Substitutions in a 63-residue minibinder against a DUF4262 domain-containing protein

The target is a DUF4262 domain-containing protein from Burkholderiales, and the binder is a small protein with four β-strands and a C-terminal helix. Every judgment about binding here comes from scoring a modelled interface, and the structures are computed too; nothing was measured.

Target sequence: MARKIGEDISDQKVIDNVSEYGWHCTGIPPEGDLPGFAFTIGLFHSYDHPEFIIFGLPWEVAHEVLHLTVQGLKGGSIRDLSLPTDELLEGYPCVFVQVPETEYHEHVGYCRCYYEGNSFPLYQIVWPSNNGIYPWNADASEAFRSAQPVLGQSGKGV

Starting binder sequence: GYTVELFPARLGPYLIYRLDIRDDETGEEYNEYYIFDFDEATERELTPEEFAVLLAEAERRAQ

In the starting model, the binder laid its strands and connecting loops across a target surface made from a helix (Glu60, Val61, Glu64) and several loops. Leu6, Leu15, Tyr17 and Leu19 of the binder lay along that helix, with Tyr17 also reaching target Pro58. Phe36 and Phe38 formed an aromatic patch against Leu57, Pro58, Leu89, Tyr92 and Trp127 of the target. Around the edge, binder Arg10 hydrogen-bonded to the backbone of Glu90, the backbone of Gly12 to Tyr92, and Asp39 to the backbone of Asn130. Pro13 rested on Asn130, Glu32 on Met1 and Glu43 on Pro58. Each step below was compared with the parent sequence, meaning the best design up to that point.

1. The first step combined Leu6→Arg on strand 1, Glu32→Tyr on strand 3 and Asp39→Gly in a loop. Together they were predicted to reduce affinity greatly, so the parent sequence stayed as it was. In the parent, Leu6 sat against target Glu64, Glu32 against Met1, and Asp39 hydrogen-bonded to the backbone of Asn130. The altered complex could not be modelled reliably, so its new contacts cannot be read. One likely factor is that glycine, having no side chain, cannot replace the hydrogen bond from Asp39.

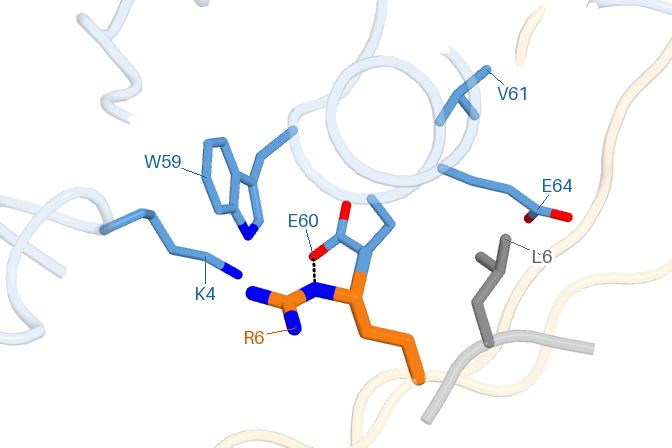
Close-up of Leu6→Arg, with the old side chain in gray, the new one in orange and target residues, including Glu60, Val61 and Glu64, in blue. Dashes in these pictures mark polar contacts in a single prediction; the description keeps to bonds found in a majority of the models.

2. This step brought together Gly12→Thr in a loop, Leu19→Ile on strand 2 and Ala41→Ile on strand 4. Predicted affinity was essentially unchanged, and the parent sequence was kept. Thr12 preserved the backbone hydrogen bond to target Tyr92, and Ile19 still lay on Glu60. Ile41 touched Trp127, Phe144 and Ala147 more firmly than alanine had, probably because it is larger. Binder Tyr2 also gained contacts with Trp59, Glu60 and His63, while Arg10 lost its contact with Tyr92.

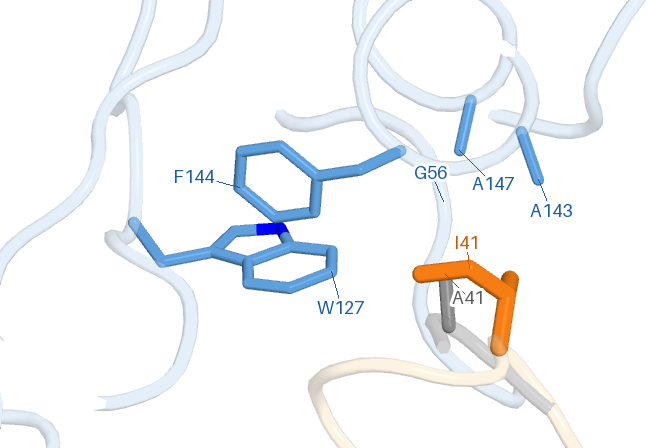
Close-up of Ala41→Ile with target residues Trp127, Phe144 and Ala147.

3. Leu6→Glu on strand 1, Pro13→Arg in a loop and Ile21→Leu on strand 2 were tried next. The set was expected to reduce affinity by a wide margin and was not carried forward. Arg13 kept its contact with target Asn130 and added a backbone hydrogen bond there, while position 21 had no lasting target contact before or after. The visible loss was at position 6, where Glu6 no longer held on to Glu64. Repulsion between two negative charges is a plausible reason.

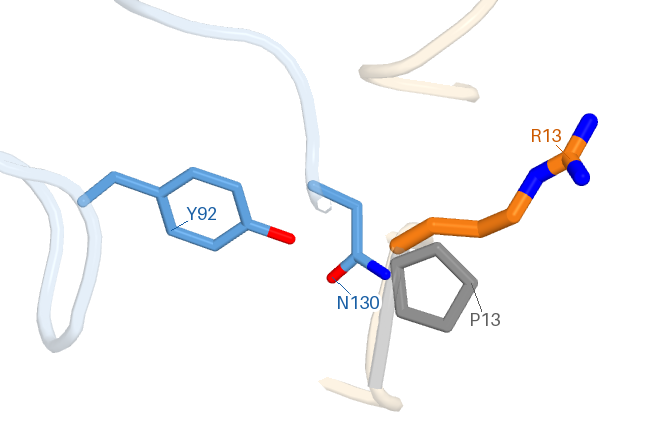
Close-up of Pro13→Arg with target residues Tyr92 and Asn130.

4. The substitutions here were Leu6→Ile, Gly12→Leu and Leu19→Met, on strand 1, in a loop and on strand 2. A large loss of affinity was predicted, and the parent sequence remained in place. Before the change, Leu6 lay on target Glu64, Leu19 on Glu60, and the backbone of Gly12 hydrogen-bonded to Tyr92. No dependable model of the new complex emerged. Since isoleucine and methionine are both nonpolar like leucine, the contacts offer no clear explanation.

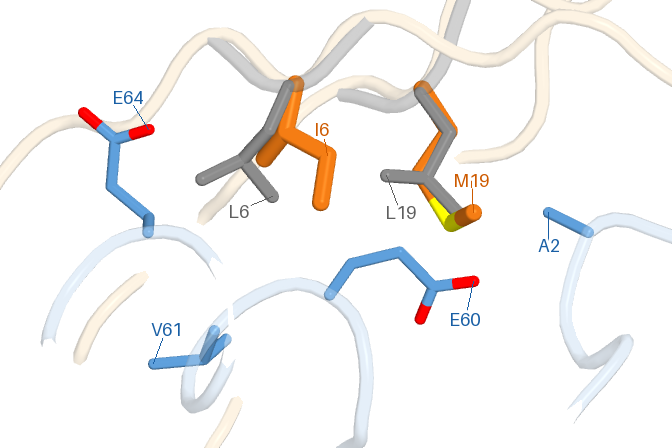
Close-up of Leu6→Ile and Leu19→Met, the variant laid onto the earlier design's pose, with target residues Glu60, Val61 and Glu64.

5. Step 5 joined Pro8→Lys and Arg10→Pro, both on strand 1, with Ala56→Glu on the helix. The combination was predicted to enhance affinity, and all three substitutions passed into the parent sequence. Pro8 had made no lasting contact, whereas Lys8 lay against target Glu64, where its positive charge probably suits the acidic side chain. Pro10 gave up arginine's hydrogen bond to the backbone of Glu90 and its contact with Tyr92, leaving only a faint touch on Glu90. Residue 56 stayed clear of the target. The three effects were not separated.

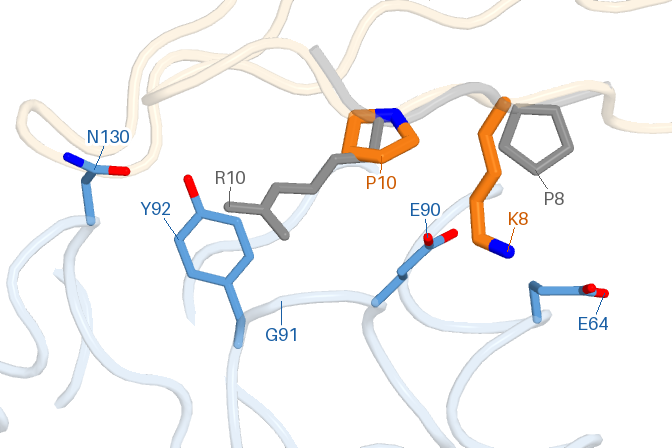
Close-up of Arg10→Pro and Pro8→Lys with target residues Glu64, Glu90, Tyr92 and Asn130.

6. Gly12→Ala in a loop, Leu15→Ala on strand 2 and Glu43→Asp on strand 4 made up this step. It was expected to reduce affinity severely, so the parent sequence did not change. Ala15 lost leucine's contact with target Val61, probably because its side chain is too short. Ala12 only grazed Tyr92 and lost the backbone hydrogen bond, and Pro13 came away from Asn130. Asp43 still met Pro58, and Asp39 gained a hydrogen bond to Asn130.

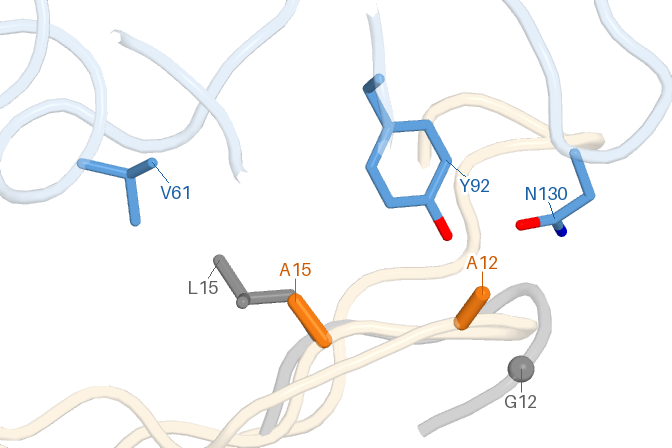
Close-up of Gly12→Ala and Leu15→Ala with target residues Val61, Tyr92 and Asn130.

7. Tyr2→Glu on strand 1, Tyr17→Phe on strand 2 and Glu59→Arg on the helix came next. Affinity was predicted to improve, and the parent sequence took on all three. Phe17 kept tyrosine's contacts with target Pro58 and Val61; losing a polar hydroxyl beside these nonpolar residues may have helped. Positions 2 and 59 made no lasting contact before or after. Elsewhere, binder Tyr34 came to rest on Arg3 and Glu43 formed a salt bridge with it. Which substitution mattered most is unknown.

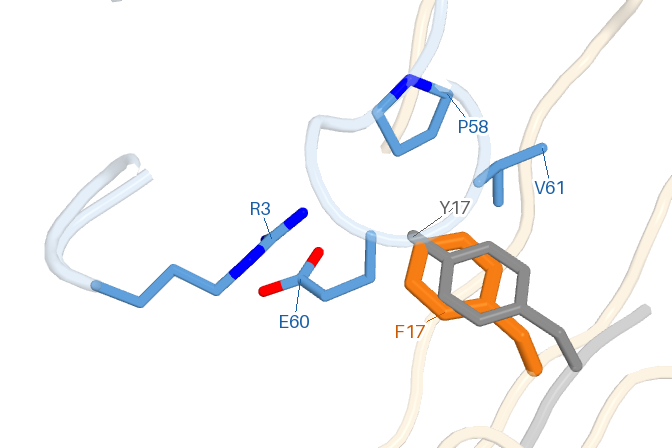
Close-up of Tyr17→Phe with target residues Arg3, Pro58, Glu60 and Val61.

8. This step paired Lys8→Ser on strand 1 with Leu15→Tyr on strand 2 and Phe38→Tyr in a loop. Predicted affinity dropped steeply, and none of the three was kept. In the parent, Lys8 formed a salt bridge with target Glu64, Leu15 touched Val61, and Phe38 lay among Leu89, Tyr92 and Trp127. The new arrangement could not be placed with any certainty. Serine has no charge to offer Glu64, which may account for part of the loss.

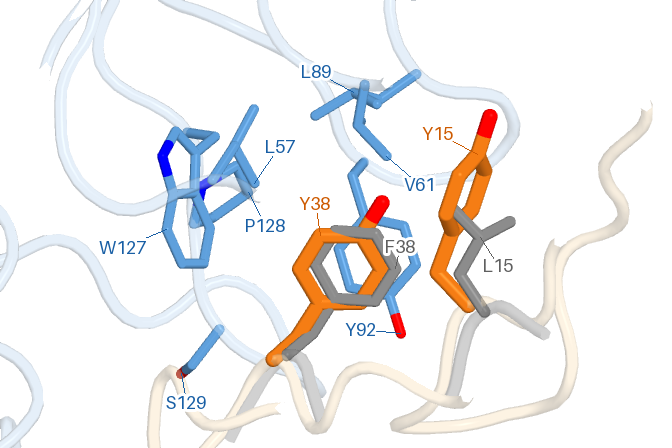
Close-up of Phe38→Tyr and Leu15→Tyr with target residues Val61, Leu89, Tyr92 and Trp127.

9. Pro13→Arg in a loop was combined with Tyr34→Lys and Phe36→Gln, both on strand 3. The outcome was a large predicted reduction in affinity, leaving the parent sequence untouched. Pro13 had rested on target Asn130, Tyr34 on Arg3, and Phe36 on Leu57, Pro58 and Trp127. The new contacts could not be modelled reliably. A polar glutamine is probably a poor substitute for phenylalanine in that largely nonpolar setting.

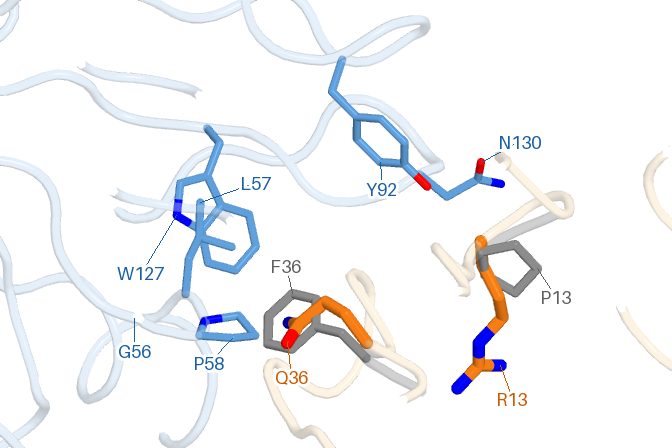
Close-up of Phe36→Gln and Pro13→Arg with target residues Leu57, Pro58, Trp127 and Asn130.

10. Step 10 held Phe17→Leu on strand 2 together with the loop substitutions Phe38→Met and Asp39→Met. They were expected to reduce affinity, and the parent sequence stood. Leu17 kept target Pro58 and Val61, but Met38 let go of Leu89 while holding Tyr92 and Trp127. Met39 touched Asn130 and Asn131 yet could not reproduce aspartate's hydrogen bond to the Asn130 backbone, a likely contributor to the loss. Contacts from Gly12 to Tyr92, Leu15 to Val61 and Tyr34 to Arg3 also disappeared, while Leu6 gained Val61.

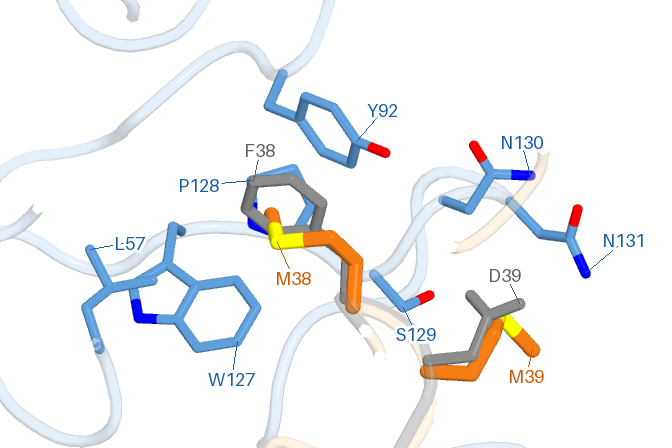
Close-up of Phe38→Met and Asp39→Met with target residues Tyr92, Trp127, Asn130 and Asn131.

11. Pro10→Arg on strand 1, Pro13→Lys in a loop and Ala41→Gly on strand 4 were made together. The result was a predicted loss of affinity, so no substitution was carried forward. Arg10 gained hydrogen bonds to target Tyr92 and Asn130, and Lys13 still met Asn130. Gly41, however, touched Trp127 only lightly, probably because it lacks a side chain. Phe36 picked up a contact with Gly56. The added hydrogen bonds evidently did not rescue the predicted affinity.

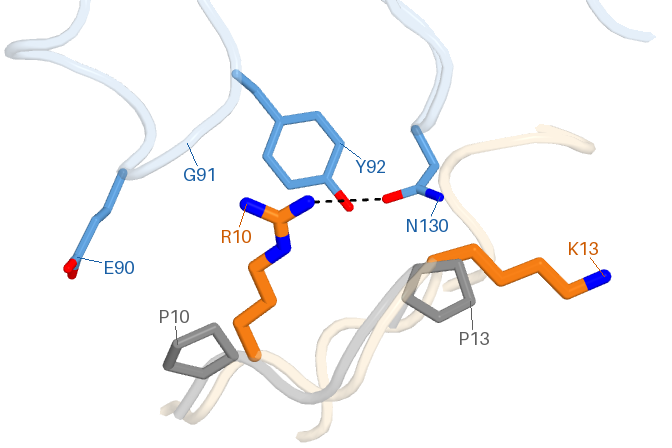
Close-up of Pro10→Arg and Pro13→Lys with target residues Glu90, Tyr92 and Asn130.

12. Here Pro13→Leu and Phe38→Val, both in loops, accompanied Glu43→Trp on strand 4. Affinity was predicted to fall heavily, and the parent sequence was retained. Previously, Pro13 met target Asn130, Phe38 met Leu89, Tyr92 and Trp127, and Glu43 lay on Pro58 while forming a salt bridge with Arg3. The modelled complex was too uncertain to show what replaced these contacts, so the cause remains open.

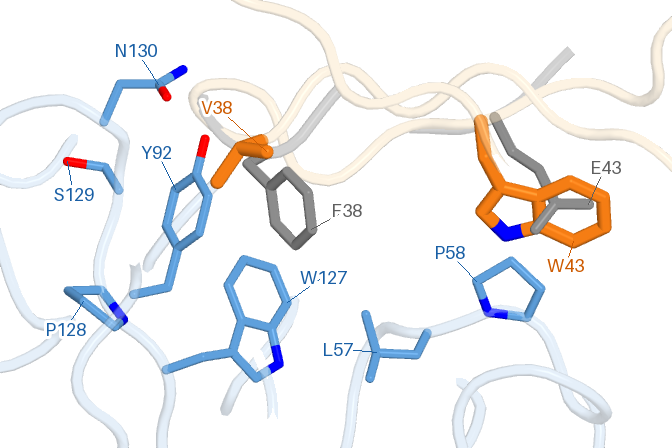
Close-up of Phe38→Val and Glu43→Trp with target residues Pro58, Tyr92, Trp127 and Asn130.

13. Leu15→Ile on strand 2, Tyr34→Phe on strand 3 and Phe38→Ile in a loop formed the next set. It was expected to reduce affinity strongly, and the parent sequence was left alone. Ile15 lost target Val61 and only brushed Leu89, while Phe34 no longer held Arg3. Ile38 kept Tyr92 and Trp127 and gained Ser129, but lost Leu89. The loss of contact at all three positions is consistent with the outcome, though their shares cannot be divided.

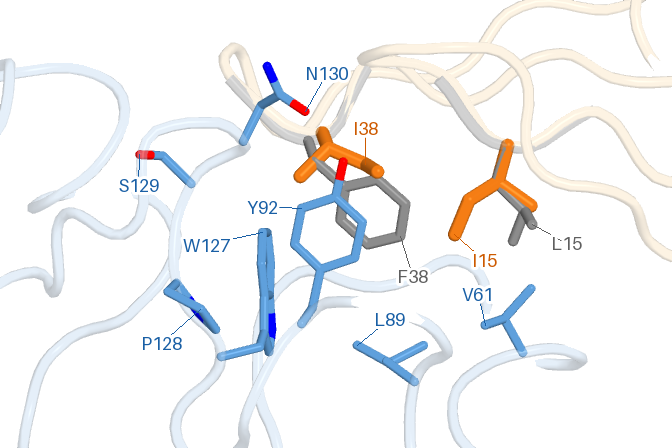
Close-up of Phe38→Ile and Leu15→Ile with target residues Val61, Leu89, Tyr92 and Trp127.

14. This step put Gly12→Pro and Phe38→Leu in the loops and Glu43→Leu on strand 4. Predicted affinity was about level with that of the parent sequence, which was kept. Pro12 touched target Tyr92 but lost the backbone hydrogen bond, while the backbone of Tyr14 gained one to the same residue. Leu38 retained Tyr92 and Trp127 without Leu89. Leu43 stayed on Pro58 but, being uncharged, could not keep the salt bridge with Arg3. Tyr34 lost Arg3 and Ala41 lost Trp127, while Pro10 gained Glu90. Gains may have offset losses.

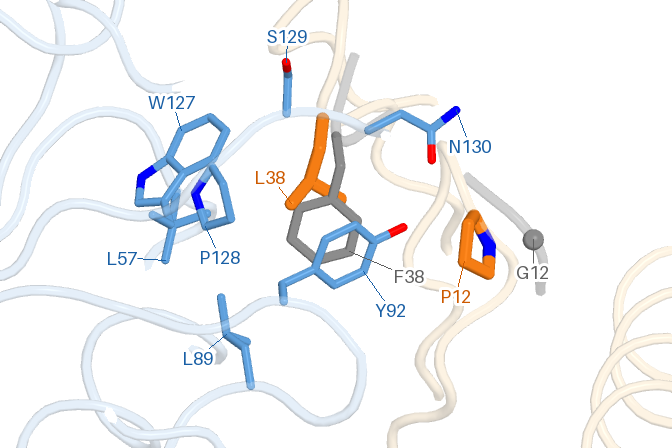
Close-up of Phe38→Leu and Gly12→Pro with target residues Leu89, Tyr92, Trp127 and Asn130.

15. Leu6→Phe on strand 1, Leu15→Ala on strand 2 and Glu32→Ile on strand 3 were tested as a group. The prediction was a large decrease in affinity, and the parent sequence persisted. The whole binder shifted on the target. Phe6 touched Val61 and Glu64 but lost Glu60, which Ile32 now met. Ala15 again lost Val61, probably for want of side-chain length. The salt bridge from Lys8 to Glu64 also broke, with Lys8 instead hydrogen-bonding to the backbone of Glu90.

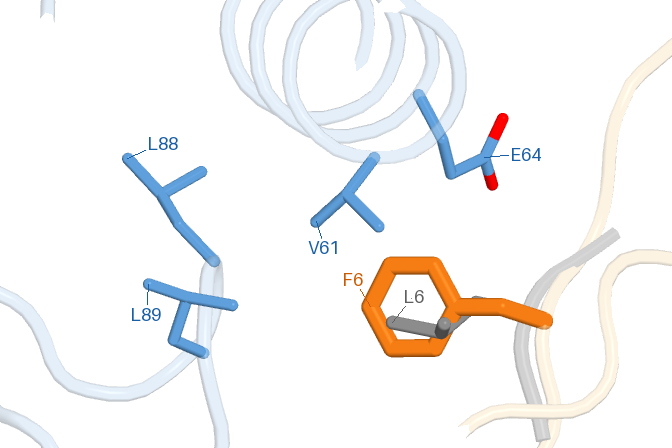
Close-up of Leu6→Phe, the old binder laid onto the new pose, with target residues Val61, Glu64, Leu88 and Leu89.

16. Lys8→Arg on strand 1 was joined by Gly12→Leu and Phe38→Glu in the loops. Affinity was expected to be much reduced, so the parent sequence held. The binder moved again. Arg8 left target Glu64 for Leu89, Pro128 and Asn130, and the Leu12 backbone hydrogen-bonded to Asn130 instead of Tyr92. Glu38 kept Trp127 and hydrogen-bonded to the Asn130 backbone, but lost Leu89 and Tyr92. A charged side chain probably fits this aromatic patch poorly. The shift also brought binder Glu2 near Glu60, two like charges.

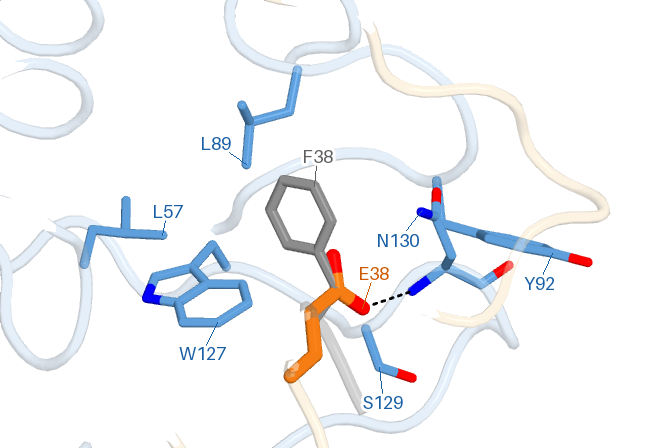
Close-up of Phe38→Glu with target residues Leu89, Tyr92, Trp127 and Asn130.

17. Pro13→Gln in a loop, Tyr34→Trp on strand 3 and Ala41→Ser on strand 4 were introduced together. They were predicted to reduce affinity, and the parent sequence was not altered. Gln13 still met target Asn130 and Trp34 still met Arg3. Ser41 made only loose contact with Trp127, Phe144 and Ala147, perhaps because its hydroxyl is less at home there. New contacts from Pro10 to Glu90 and Phe17 to Arg3 did not prevent the predicted loss.

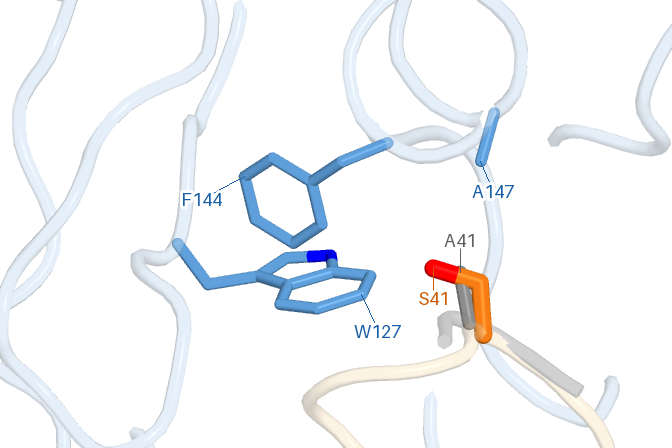
Close-up of Ala41→Ser with target residues Trp127, Phe144 and Ala147.

18. The last step comprised Leu6→Phe on strand 1 with Pro13→Leu and Phe38→Tyr in the loops. A reduction in affinity was predicted, and the parent sequence was unchanged. Phe6 held target Glu60 and Val61 but lost Glu64. Leu13 kept Asn130 and added a backbone hydrogen bond. Tyr38 lost Leu89, and contacts from Gly12 to Tyr92 and from Leu15 and Phe17 to Val61 also went. These scattered losses may explain the result, but no single substitution can be blamed.

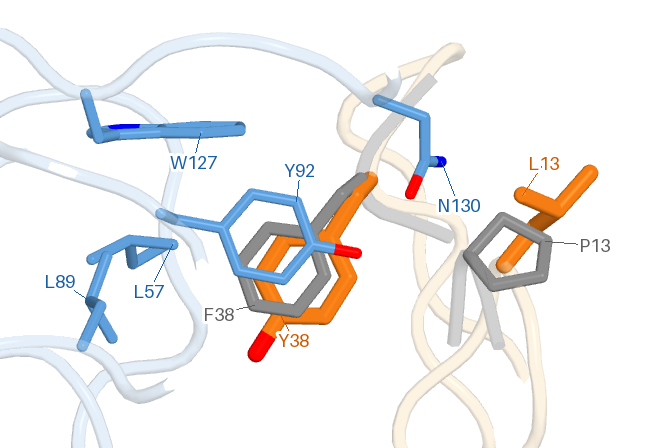
Close-up of Phe38→Tyr and Pro13→Leu with target residues Leu89, Tyr92, Trp127 and Asn130.

The best design was therefore the one reached at step 7, carrying Tyr2→Glu, Pro8→Lys, Arg10→Pro, Tyr17→Phe, Ala56→Glu and Glu59→Arg. Its predicted affinity was far above that of the starting design.

Final binder sequence: GETVELFKAPLGPYLIFRLDIRDDETGEEYNEYYIFDFDEATERELTPEEFAVLLEEARRRAQ

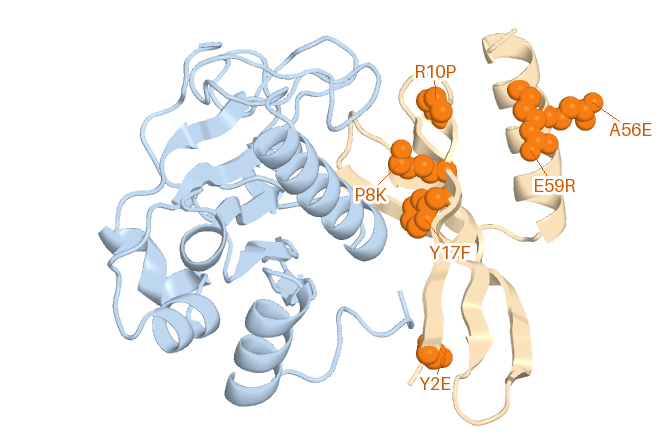
The whole final complex, with the target in pale blue, the binder in pale orange and the side chains that differ from the start as orange spheres.

What this target wants from a binder

The predictions favor a nonpolar center with well-placed charges around it. Against the target helix, leucine at positions 6 and 15 is the safest choice: every set that replaced either one lost predicted affinity, although always alongside other substitutions. Leu19 seems more forgiving, since isoleucine appeared in a set that broke even. Phenylalanine at 17 suits Pro58 and Val61.

Phe36 and Phe38 carry the aromatic patch. Glutamine at 36 is best avoided, as are polar or charged groups at 38. Leucine at 38 was tolerated in one combination, but tyrosine, methionine, valine, isoleucine and glutamate all appeared in losing ones. Near Trp127, position 41 favors a nonpolar side chain, alanine or isoleucine, over glycine or serine.

Charge matters at the rim. Lysine at 8 pairs with Glu64, and both serine and arginine there accompanied large predicted losses. Negative charge facing Glu60 and Glu64 is best avoided. Tyr34 and Glu43 both meet Arg3, though a set containing leucine at 43 held level, so that salt bridge may not be essential. Asp39 is worth keeping for its hydrogen bond to the Asn130 backbone, and Pro13 for want of any better replacement. Position 12 accepted threonine or proline in sets that held level, but not alanine or leucine in the sets tried.

Finally, more contacts did not always mean higher predicted affinity: proline at 10 belonged to an improved set despite touching little, and restoring arginine there, with two other changes, brought new hydrogen bonds but a predicted loss. Because substitutions were always made in threes, these lessons are best treated as leads for testing one change at a time.